An antibody Fv against S-adenosylmethionine decarboxylase

The surface of S-adenosylmethionine decarboxylase covered by this antibody Fv consists mainly of two helices and an adjoining loop. The helices present charged side chains among aliphatic and aromatic ones, while the loop is made largely of small residues. All structures and binding outcomes described here come from prediction, and none from measurement.

Target sequence: MMNNWRELAADIIRQRLIVEGTLHSPFTAEQMTKYCSEITKVLNMTSVTAPVCNYDGDYGWCAYMHWKESGMHIYAWDERTPSFFSVDIYTCKYFEPSDAVEYTKNFFGEQLINIVWKE

Starting Fv: VH: QVQLVQSGAEVKKPGSSVKVSCKASGYNFRFGFYEWVRQAPGQGLEWMGIIVILSDITDYNQRFKGRVTITADESTSTAYMELSSLRSEDTAVYYCARRSLDYEDYTYLWGQGTLVTVSS VL: DIVMTQTPLSLSVTPGQPASISCRSSQSSLDLSVYAEYHWYLQKPGQSPQLLIYEISNRASGVPDRFSGSGSGTDFTLKISRVEAEDVGVYYCMQELQYHTTFGQGTKLEIK

The predicted pose of the binder on its target:
Amino acid sequence: MMNNWRELAADIIRQRLIVEGTLHSPFTAEQMTKYCSEITKVLNMTSVTAPVCNYDGDYGWCAYMHWKESGMHIYAWDERTPSFFSVDIYTCKYFEPSDAVEYTKNFFGEQLINIVWKE
Amino acid sequence: QVQLVQSGAEVKKPGSSVKVSCKASGYNFRFGFYEWVRQAPGQGLEWMGIIVILSDITDYNQRFKGRVTITADESTSTAYMELSSLRSEDTAVYYCARRSLDYEDYTYLWGQGTLVTVSS
Amino acid sequence: DIVMTQTPLSLSVTPGQPASISCRSSQSSLDLSVYAEYHWYLQKPGQSPQLLIYEISNRASGVPDRFSGSGSGTDFTLKISRVEAEDVGVYYCMQELQYHTTFGQGTKLEIK
């Protein structure tokens, strides 16, 4: 099946950023809570709820951050070697992708092995 | 080993300005959120504003009506708070603070405070 | 503008007795579109404020279990089950809404 992408509502801002990386140690629930709280401020977003963190017995920890400007989903595969994470940001408000990427690099520091991102 | 060291006490005249510095050490300054809180003698805590260094975002308590300006210098790892058009009511201890980087700890790290005395 | 109102503003307690401090936010409980955090701080004489309770009911590290917090909506309570001499100082409730922080007026706790 072919996808013929076209803008159905070109006047609506829909900014996306995927940030993924590998870690020397798992992305824990405590880290996800702090990451959600801090990146909200870094990107100038408005929280609607506290971060929602859950352990998925098949994969690892996951988190959801709901913003008025849309939100962010985090998923970790902490049983892999190396551990892997994916952060999926979707907003209707402009943010600097480099702010999110640089924040993420600093947040993990020496725990981080590799990082990639896609706009 | 993370420390916030503030500039020394100041005596100012009404109508002048004061700029208090807050030097951070033992922490990557660029990723910090720095807040300013003051406490007049015998009074409670009053939040003045915040700066998010990485994204250069500031927000202020509207009570000050634009008299407060919070800035930062990454090259010296120093945050600044400037309060203009000083009045006697601005006599207070001024604190800088930032939230702990320890994700199990919601405690703020506080500077030692800077006494600013406004008198004629 | 948000106002955090504490009651009482002053409290004198016999050692070993309980104490209770109430805090109310002027933020409408129907404004659920914006998430706010609520905390309690203690400022002992001559010291900077220290965190006691974060997010309504969670004790900060090193805080004795005689301290507890509760509340919902716009009404919050700090309780001390048995007051000790080291508990003297001024207690502040605090709301964090996005970037903006608002302190209550403070409650001075003294030993009778």
């Amino acid at each position: 099946m072919m996808n013929n992408w076209r803008e159905l509502a070109a006047d609506i801002i829909r900014q996306r950023l995927i940030v993924e990386g590998t870690l020397h140690s798992p992305f824990t629930a405590e880290q996800m809570t702090k990451y959600c709280s801090e990146i909200t401020k870094v990107l100038n977003m408005t929280s609607v709820t506290a971060p929602v963190c859950n352990y998925d017995g098949d994969y690892g920890w996951c988190a959801y951050m709901h913003w008025k400007e849309s939100g962010m989903h985090i998923y970790a595969w902490d049983e892999r070697t190396p551990s892997f994470f994916s952060v999926d940001i979707y907003t209707c408000k402009y943010f600097e992708p480099s702010d999110a990427v640089e924040y993420t690099k600093n947040f993990f520091g020496e725990q981080l092995i590799n990082i990639v991102w896609k706009e | 080993q993370v420390q916030l060291v503030q500039s020394g006490a100041e005596v100012k005249k009404p109508g002048s300005s004061v700029k208090v510095s807050c030097k951070a050490s033992g922490y990557n300054f660029r990723f910090g959120f720095y807040e300013w809180v003051r406490q007049a003698p015998g009074q409670g805590l009053e939040w003045m504003g915040i700066i998010v260094i990485l994204s250069d975002i500031t927000d202020y308590n509207q009570r000050f009506k634009g008299r407060v300006t919070i800035t930062a210098d990454e090259s010296t790892s120093t945050a600044y708070m400037e309060l203009s058009s000083l009045r006697s009511e601005d006599t207070a201890v001024y604190y800088c603070a930032r939230r702990s980087l320890d994700y199990e700890d919601y405690t703020y790290l506080w500077g030692q405070g800077t006494l600013v005395t406004v008198s004629s | 503008d948000i106002v955090m109102t504490q009651t009482p503003l002053s409290l004198s307690v016999t050692p070993g007795q309980p104490a209770s401090i109430s805090c109310r936010s002027s933020q409408s409980s129907l404004d659920l579109s914006v998430y706010a955090e609520y905390h309690w701080y203690l400022q002992k004489p001559g010291q900077s404020p220290q965190l006691l309770i974060y997010e309504i009911s969670n004790r900060a590290s090193g805080v004795p279990d005689r301290f507890s917090g509760s509340g919902s909506g716009t009404d919050f309570t700090l309780k001390i089950s048995r007051v000790e001499a080291e508990d003297v100082g001024v207690y502040y409730c605090m709301q964090e809404l996005q970037y903006h922080t608002t302190f209550g007026q403070g409650t001075k706790l003294e030993i009778k």

Numbering is sequential along each chain. Binder residues are marked heavy or light, and unmarked residues belong to the target. Each variant is built on and compared with the best design so far, called the template.

(1) Heavy Arg30, which grazes Glu102, changes to Ser, and heavy Phe33, which rests against Glu38, Lys41 and Val42, changes to Thr. Applied to this binder, the pair is predicted to be highly detrimental to binding, and it is discarded. No reliable pose emerges. Threonine may be too small to cover this helical patch, although the lost arginine could also contribute.

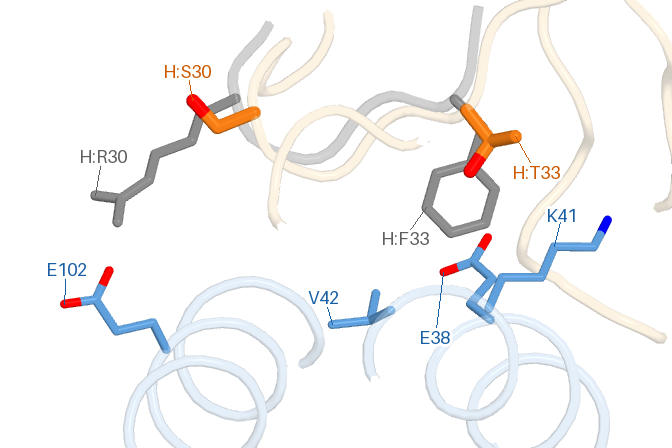
Heavy Phe33 to Thr and heavy Arg30 to Ser are laid onto the template's pose, with old side chains gray, new ones orange, and target Glu38, Lys41, Val42 and Glu102 blue. Only one of the repeated predictions is pictured each time, with dashes for its possible hydrogen bonds; the description keeps to bonds found in a majority of the models.

(2) The replacements are light Tyr35 to His and light Tyr99 to Leu. The first tyrosine lies along Ser47 to Ala50, and the second contacts and hydrogen-bonds to Lys41 and Asn44. According to the prediction, this variant binds better than the template, which it succeeds. The histidine keeps a backbone hydrogen bond with Ser47 and most of the loop contact, while the leucine touches only Lys41. Heavy-chain contacts also rearrange, so the gain may reflect an altered overall fit.

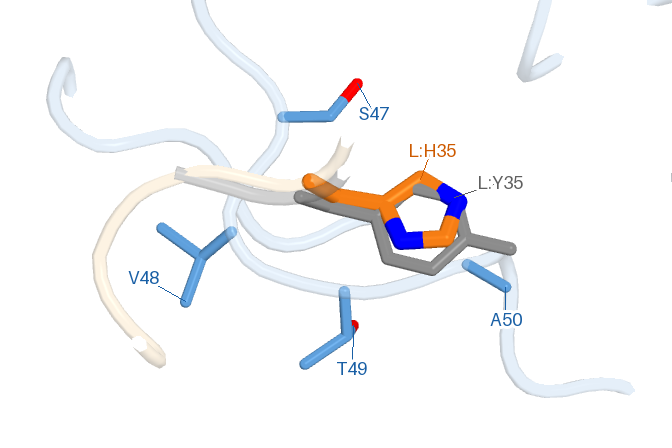
Light Tyr35 to His is shown beside Ser47, Val48, Thr49 and Ala50.

(3) Heavy Tyr103, lying against Gln31, Lys34 and Phe107, becomes Phe, and light Leu99, against Lys41, becomes Ile. Once both are introduced, the Fv is predicted to be a far weaker binder, and the template stands. The complex cannot be modelled with confidence. Both changes look conservative, but isoleucine branches nearer the backbone than leucine and may fit poorly beside Lys41.

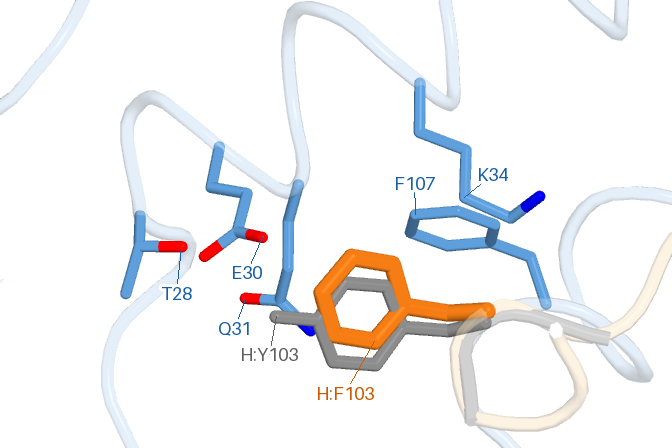
Heavy Tyr103 to Phe is shown near Gln31, Lys34 and Phe107.

(4) This variant takes heavy Phe33 to Asp and heavy Ser100 to Gln. The ring covers Lys41 and Val42, and the serine just reaches Glu38. The computed effect on binding is strongly unfavorable, so neither is kept. With no dependable pose, the reason is conjecture: aspartate would remove nonpolar cover from Val42 and bring negative charge near Glu38, while glutamine might crowd the site.

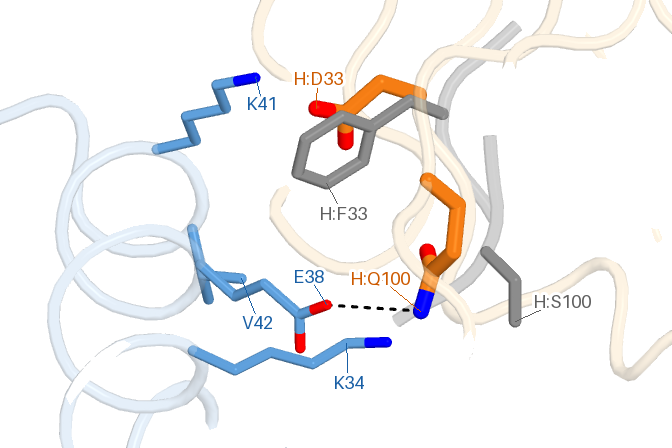
Heavy Phe33 to Asp and heavy Ser100 to Gln appear with Lys34, Glu38, Lys41 and Val42.

(5) Heavy Leu54 to His, heavy Leu101 to Tyr and light Val34 to Ile enter together. Both leucines touch Tyr103, the first also Glu102 and the second Val42, while the valine skims Ser47, Val48 and Lys68. For this variant, the modelled interface binds far worse, leaving the template in place. No convincing arrangement is found, perhaps because more polar rings suit the space around Tyr103 less well than leucines do.

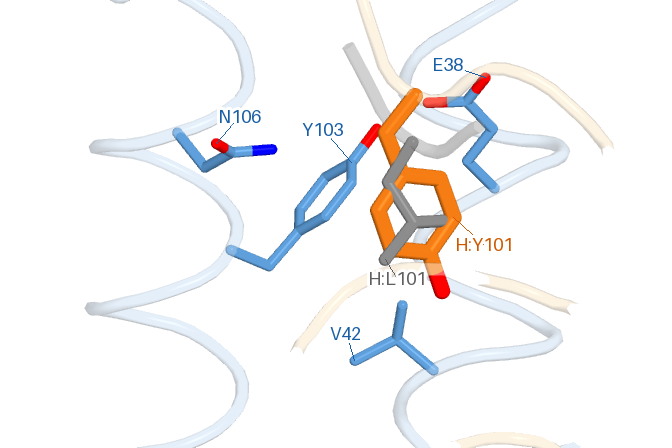
Heavy Leu101 to Tyr is drawn with Glu38, Val42, Tyr103 and Asn106.

(6) Heavy Arg30, now in a salt bridge with Glu102, changes to Glu. Heavy Ser55, which hydrogen-bonds to the Val42 backbone and touches Asp99, changes to Gly. With both present, the binder's hold is expected to loosen greatly, and the pair is dropped. The pose is uncertain. Repulsion from Glu102 and loss of the serine hydroxyl are each plausible causes.

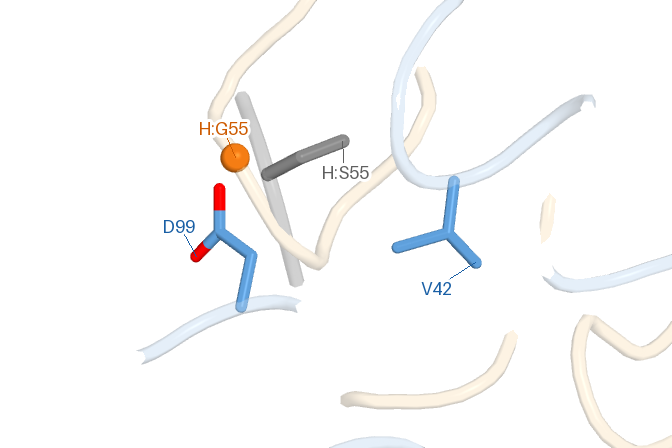
Heavy Ser55 to Gly is laid onto the template's pose beside Val42 and Asp99.

(7) Heavy Leu54, against Glu102 and Tyr103, becomes Val, and heavy Ile57, against Asn44, becomes Ser. These replacements are predicted to be very harmful to binding and are not retained. The Fv finds no well-defined position on the target. Both side chains shrink, which probably withdraws nonpolar contact from two parts of CDR-H2 at once.

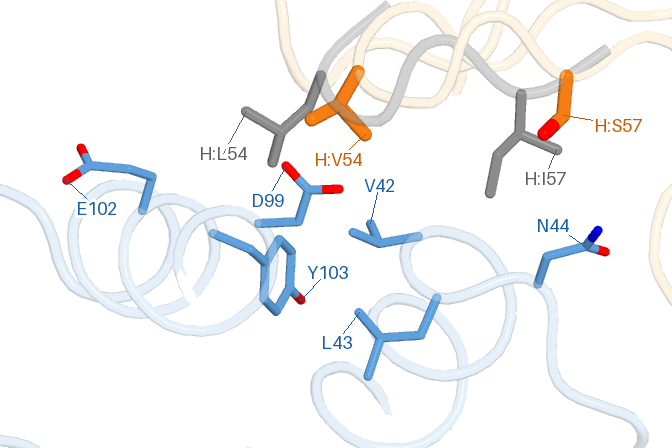
Heavy Leu54 to Val and heavy Ile57 to Ser appear near Asn44, Glu102 and Tyr103.

(8) The sole replacement is light Thr101 to Ser, at a CDR-L3 position with no lasting target contact. The prediction has this variant binding better, and it becomes the template. The serine also makes no steady contact, but light Gln98 now meets Ser47 and hydrogen-bonds to its backbone, while heavy Asp102 loses a hydrogen bond to Asn106. Removing a methyl group may act indirectly, letting CDR-L3 settle against the target loop.

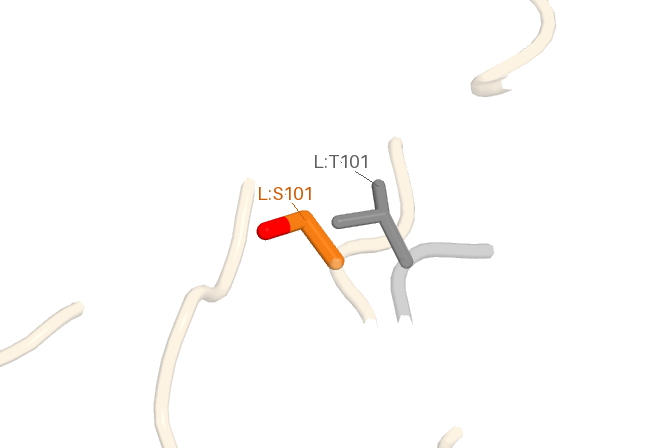
Light Thr101 to Ser is shown with no target residue near enough to draw.

(9) Heavy Phe33, over Lys41 and Val42, changes to Met, and heavy Ile57, beside Asn44, to Pro. Once they are introduced, the Fv is computed to be neither appreciably tighter nor weaker, so the template remains. Methionine keeps the contact with Lys41 but not Val42, and proline still meets Asn44. A sizeable nonpolar side chain may therefore suffice at heavy position 33, something neither threonine nor aspartate supplies.

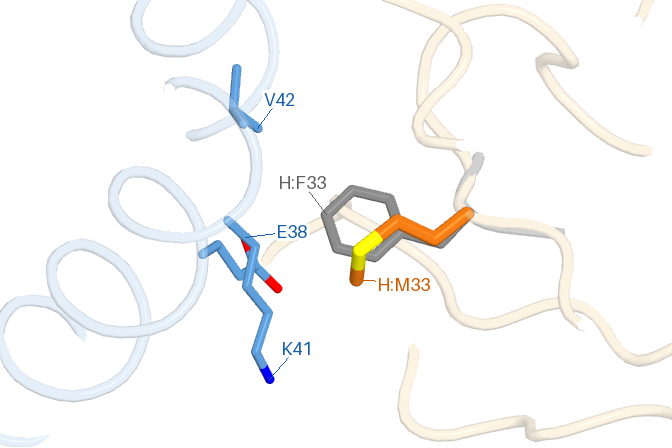
Heavy Phe33 to Met is drawn with Glu38, Lys41 and Val42.

(10) Heavy Ser55 to Gly is paired with light Leu97 to Ser. The original serine bonds to the Val42 backbone and touches Asp99, and the leucine brushes Lys41 and Ser47. The predicted effect is strongly unfavorable, and the variant is set aside. Glycine retains only a faint contact with Asp99, the new serine has no steady contact, and light Glu37 and light Glu96 lose their bonds to Lys41. Together with variant 6, this suggests that heavy Ser55 anchors its loop, though neither variant isolates it.

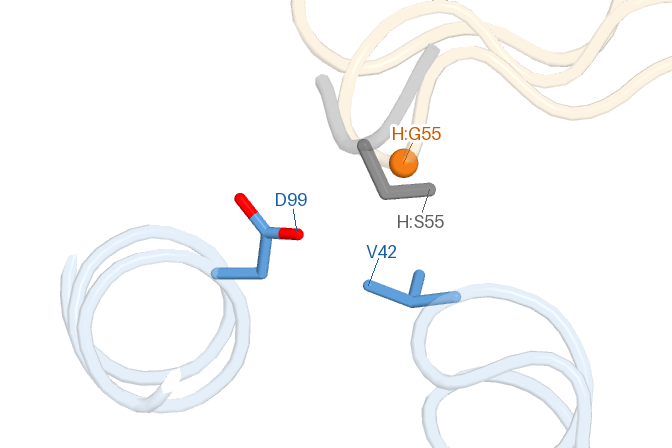
Heavy Ser55 to Gly is shown with Val42 and Asp99.

(11) Light His35, now resting on Ala50, becomes Leu, and light Leu99, on Lys41, becomes Glu. For this variant, the interface is predicted to bind far worse, and the template is unchanged. No trustworthy pose results. Although glutamate might seem to suit a lysine, this position may need nonpolar contact, and leucine may lie less well on the target loop than a flat ring.

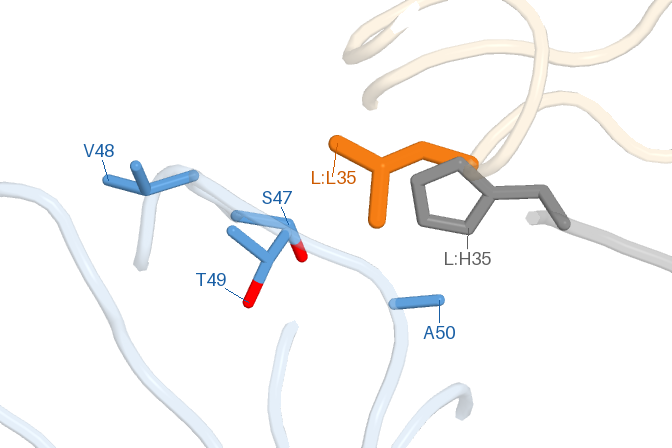
Light His35 to Leu appears beside Ser47, Val48, Thr49 and Ala50.

(12) Heavy Phe31, against Glu102 and Asn106, changes to Leu, and heavy Tyr106, against Lys34, to Asp. Provided both are present, the modelled hold loosens sharply, so neither goes forward. The binder cannot be placed reliably. Each helix loses an aromatic partner, and a negative charge near Lys34 apparently fails to compensate.

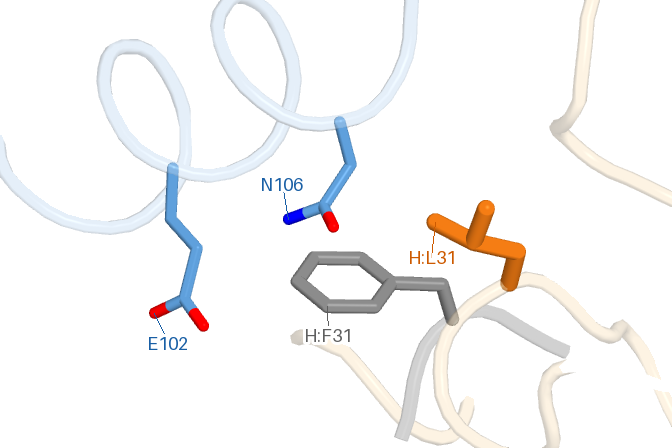
Heavy Phe31 to Leu is shown with Glu102 and Asn106.

(13) Heavy Phe31 to Ile accompanies light Glu96 to Gln. The ring contacts Glu102 and Asn106, and the glutamate hydrogen-bonds through its backbone to Lys41. Applied to the template, the pair is predicted to be severely detrimental and is rejected. There is no credible pose to inspect. Isoleucine may be a poor substitute for the ring, and glutamine, although it retains the backbone groups, removes a negative charge near Lys41.

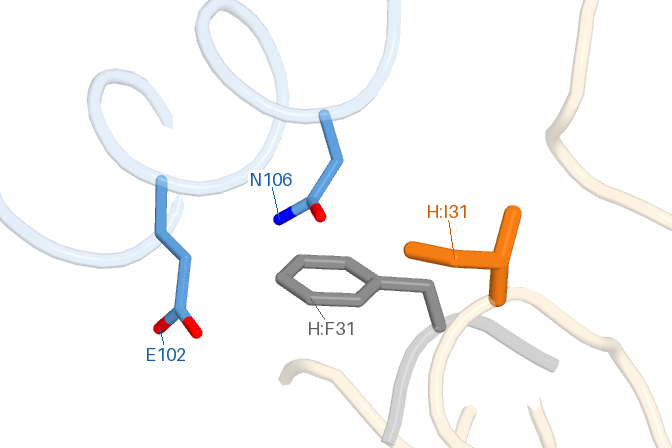
Heavy Phe31 to Ile is drawn beside Glu102 and Asn106.

(14) Light His35, on Ala50, returns to Tyr, and light Gln98, bonded to the Ser47 backbone, becomes Gly. According to the prediction, the variant binds about as well as the template, which is kept. Tyrosine again spans Ser47 to Ala50 and makes a backbone hydrogen bond with Ser47, whereas glycine merely grazes Lys41. The broader loop contact may offset what is lost with the glutamine.

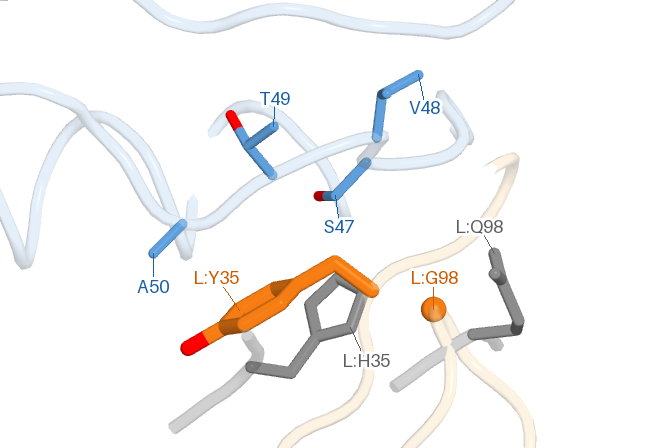
Light His35 to Tyr and light Gln98 to Gly appear along Ser47 to Ala50, with the template laid onto the new pose.

(15) Heavy Phe31, on Glu102 and Asn106, changes to Leu, and light Glu37, which hydrogen-bonds to Ser37 and forms a salt bridge with Lys41, changes to Ile. Once these are introduced, the Fv is predicted to be a weaker binder, and the template stays. The pose shifts, leaving leucine against Tyr103 and Asn106 and isoleucine without steady contact, while light Gln98 releases Ser47. The lost salt bridge is a likely cause, though the missing ring may share responsibility.

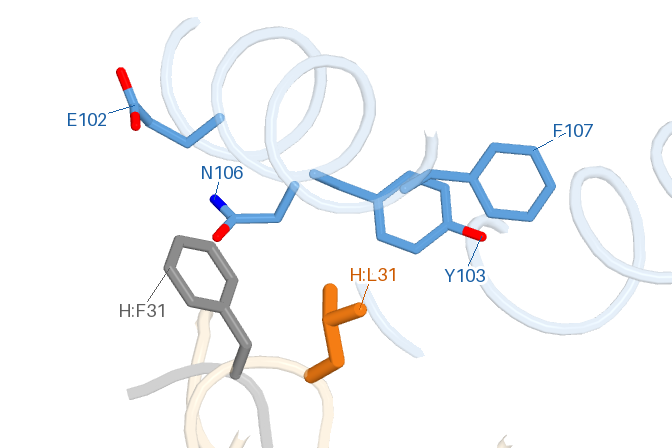
Heavy Phe31 to Leu is shown among Glu102, Tyr103, Asn106 and Phe107.

(16) The replacements are heavy Tyr103 to Ala, heavy Tyr106 to Ile and light His35 to Tyr. Both original tyrosines touch Lys34, the first also Gln31 and Phe107, and the histidine touches Ala50. The computed effect on binding is essentially null, so none is adopted. Alanine forms backbone hydrogen bonds with Lys34 and Phe107, isoleucine scarcely reaches Lys34, and the new tyrosine covers Ala50 and Pro51. Heavy Asp102 and heavy Asp105 gain backbone bonds to Lys34, suggesting that the CDR-H3 main chain compensates for the lost rings.

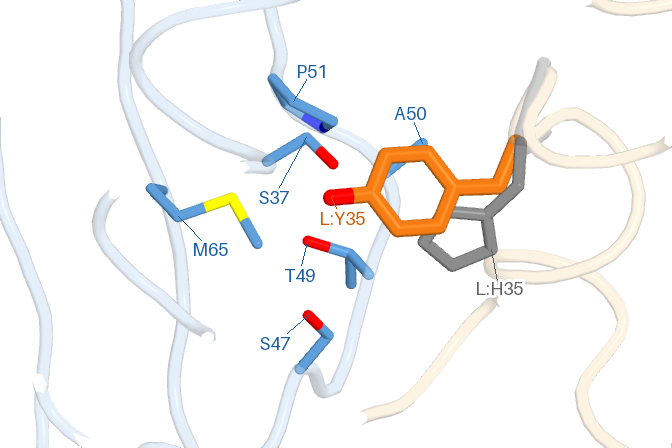
Light His35 to Tyr is drawn near Ser47, Thr49, Ala50 and Pro51.

(17) Heavy Val52, on Val42, becomes Ile; heavy Tyr103, on Gln31, Lys34 and Phe107, becomes Ala; and light Val34, just reaching Ala50, becomes Glu. For this variant, the modelled interface binds better, and all three are kept. Isoleucine extends to Lys41 as well as Val42, alanine touches Gln31 and pairs its backbone with that of Phe107, and glutamate stays peripheral. Heavy Ser100 and heavy Asp102 gain backbone bonds to Lys34. Fuller nonpolar contact and a closer CDR-H3 plausibly explain the gain, but no single replacement can be credited.

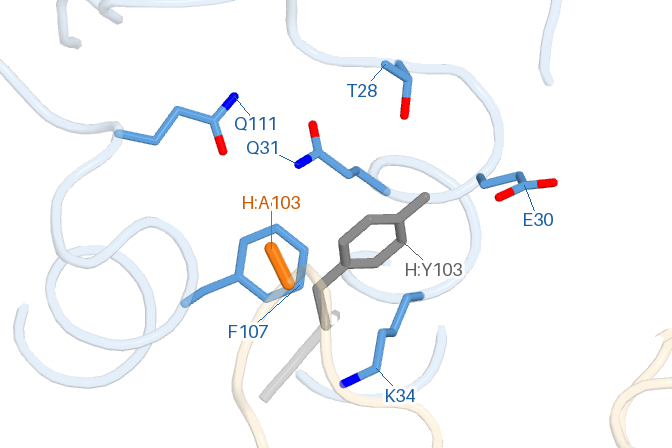
Heavy Tyr103 to Ala is shown near Gln31, Lys34 and Phe107.

Variant 17 is the best design overall, with a confidently modelled interface and far better predicted binding than the starting Fv. It carries heavy Val52 to Ile, heavy Tyr103 to Ala, light Val34 to Glu, light Tyr35 to His, light Tyr99 to Leu and light Thr101 to Ser.

Final Fv: VH: QVQLVQSGAEVKKPGSSVKVSCKASGYNFRFGFYEWVRQAPGQGLEWMGIIIILSDITDYNQRFKGRVTITADESTSTAYMELSSLRSEDTAVYYCARRSLDAEDYTYLWGQGTLVTVSS VL: DIVMTQTPLSLSVTPGQPASISCRSSQSSLDLSEHAEYHWYLQKPGQSPQLLIYEISNRASGVPDRFSGSGSGTDFTLKISRVEAEDVGVYYCMQELQLHSTFGQGTKLEIK

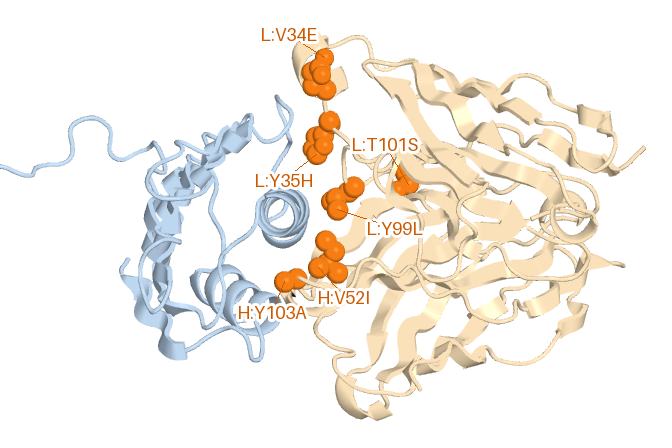
The whole final complex shows the target in pale blue, the binder in pale orange, and side chains that differ from the start as orange spheres.

The predictions favor a binder that surrounds Lys41 with both charge and nonpolar contact. Light Glu37 and light Glu96 supply salt bridges, light Leu99 lies against the lysine, and heavy Ile52 and a large nonpolar residue at heavy position 33 cover the patch it forms with Val42. Toward the other helix, they favor an aromatic ring at heavy position 31, leucines at heavy positions 54 and 101 against Tyr103, and heavy Ser55 between Asp99 and the Val42 backbone.

At the edges, alanine suffices at heavy position 103, where the CDR-H3 backbone can bond to Lys34 and Phe107. The target loop accepts His or Tyr at light position 35, and serine at light position 101 appears to help light Gln98 reach Ser47. The predictions disfavor variants that put small polar residues at heavy position 33, shorten the CDR-H2 side chains together, remove the heavy Phe31 ring or heavy Ser55 hydroxyl, neutralize either glutamate beside Lys41, or place Ile or Glu at light position 99. Because these replacements all occur in combination with others, each individual preference remains an inference.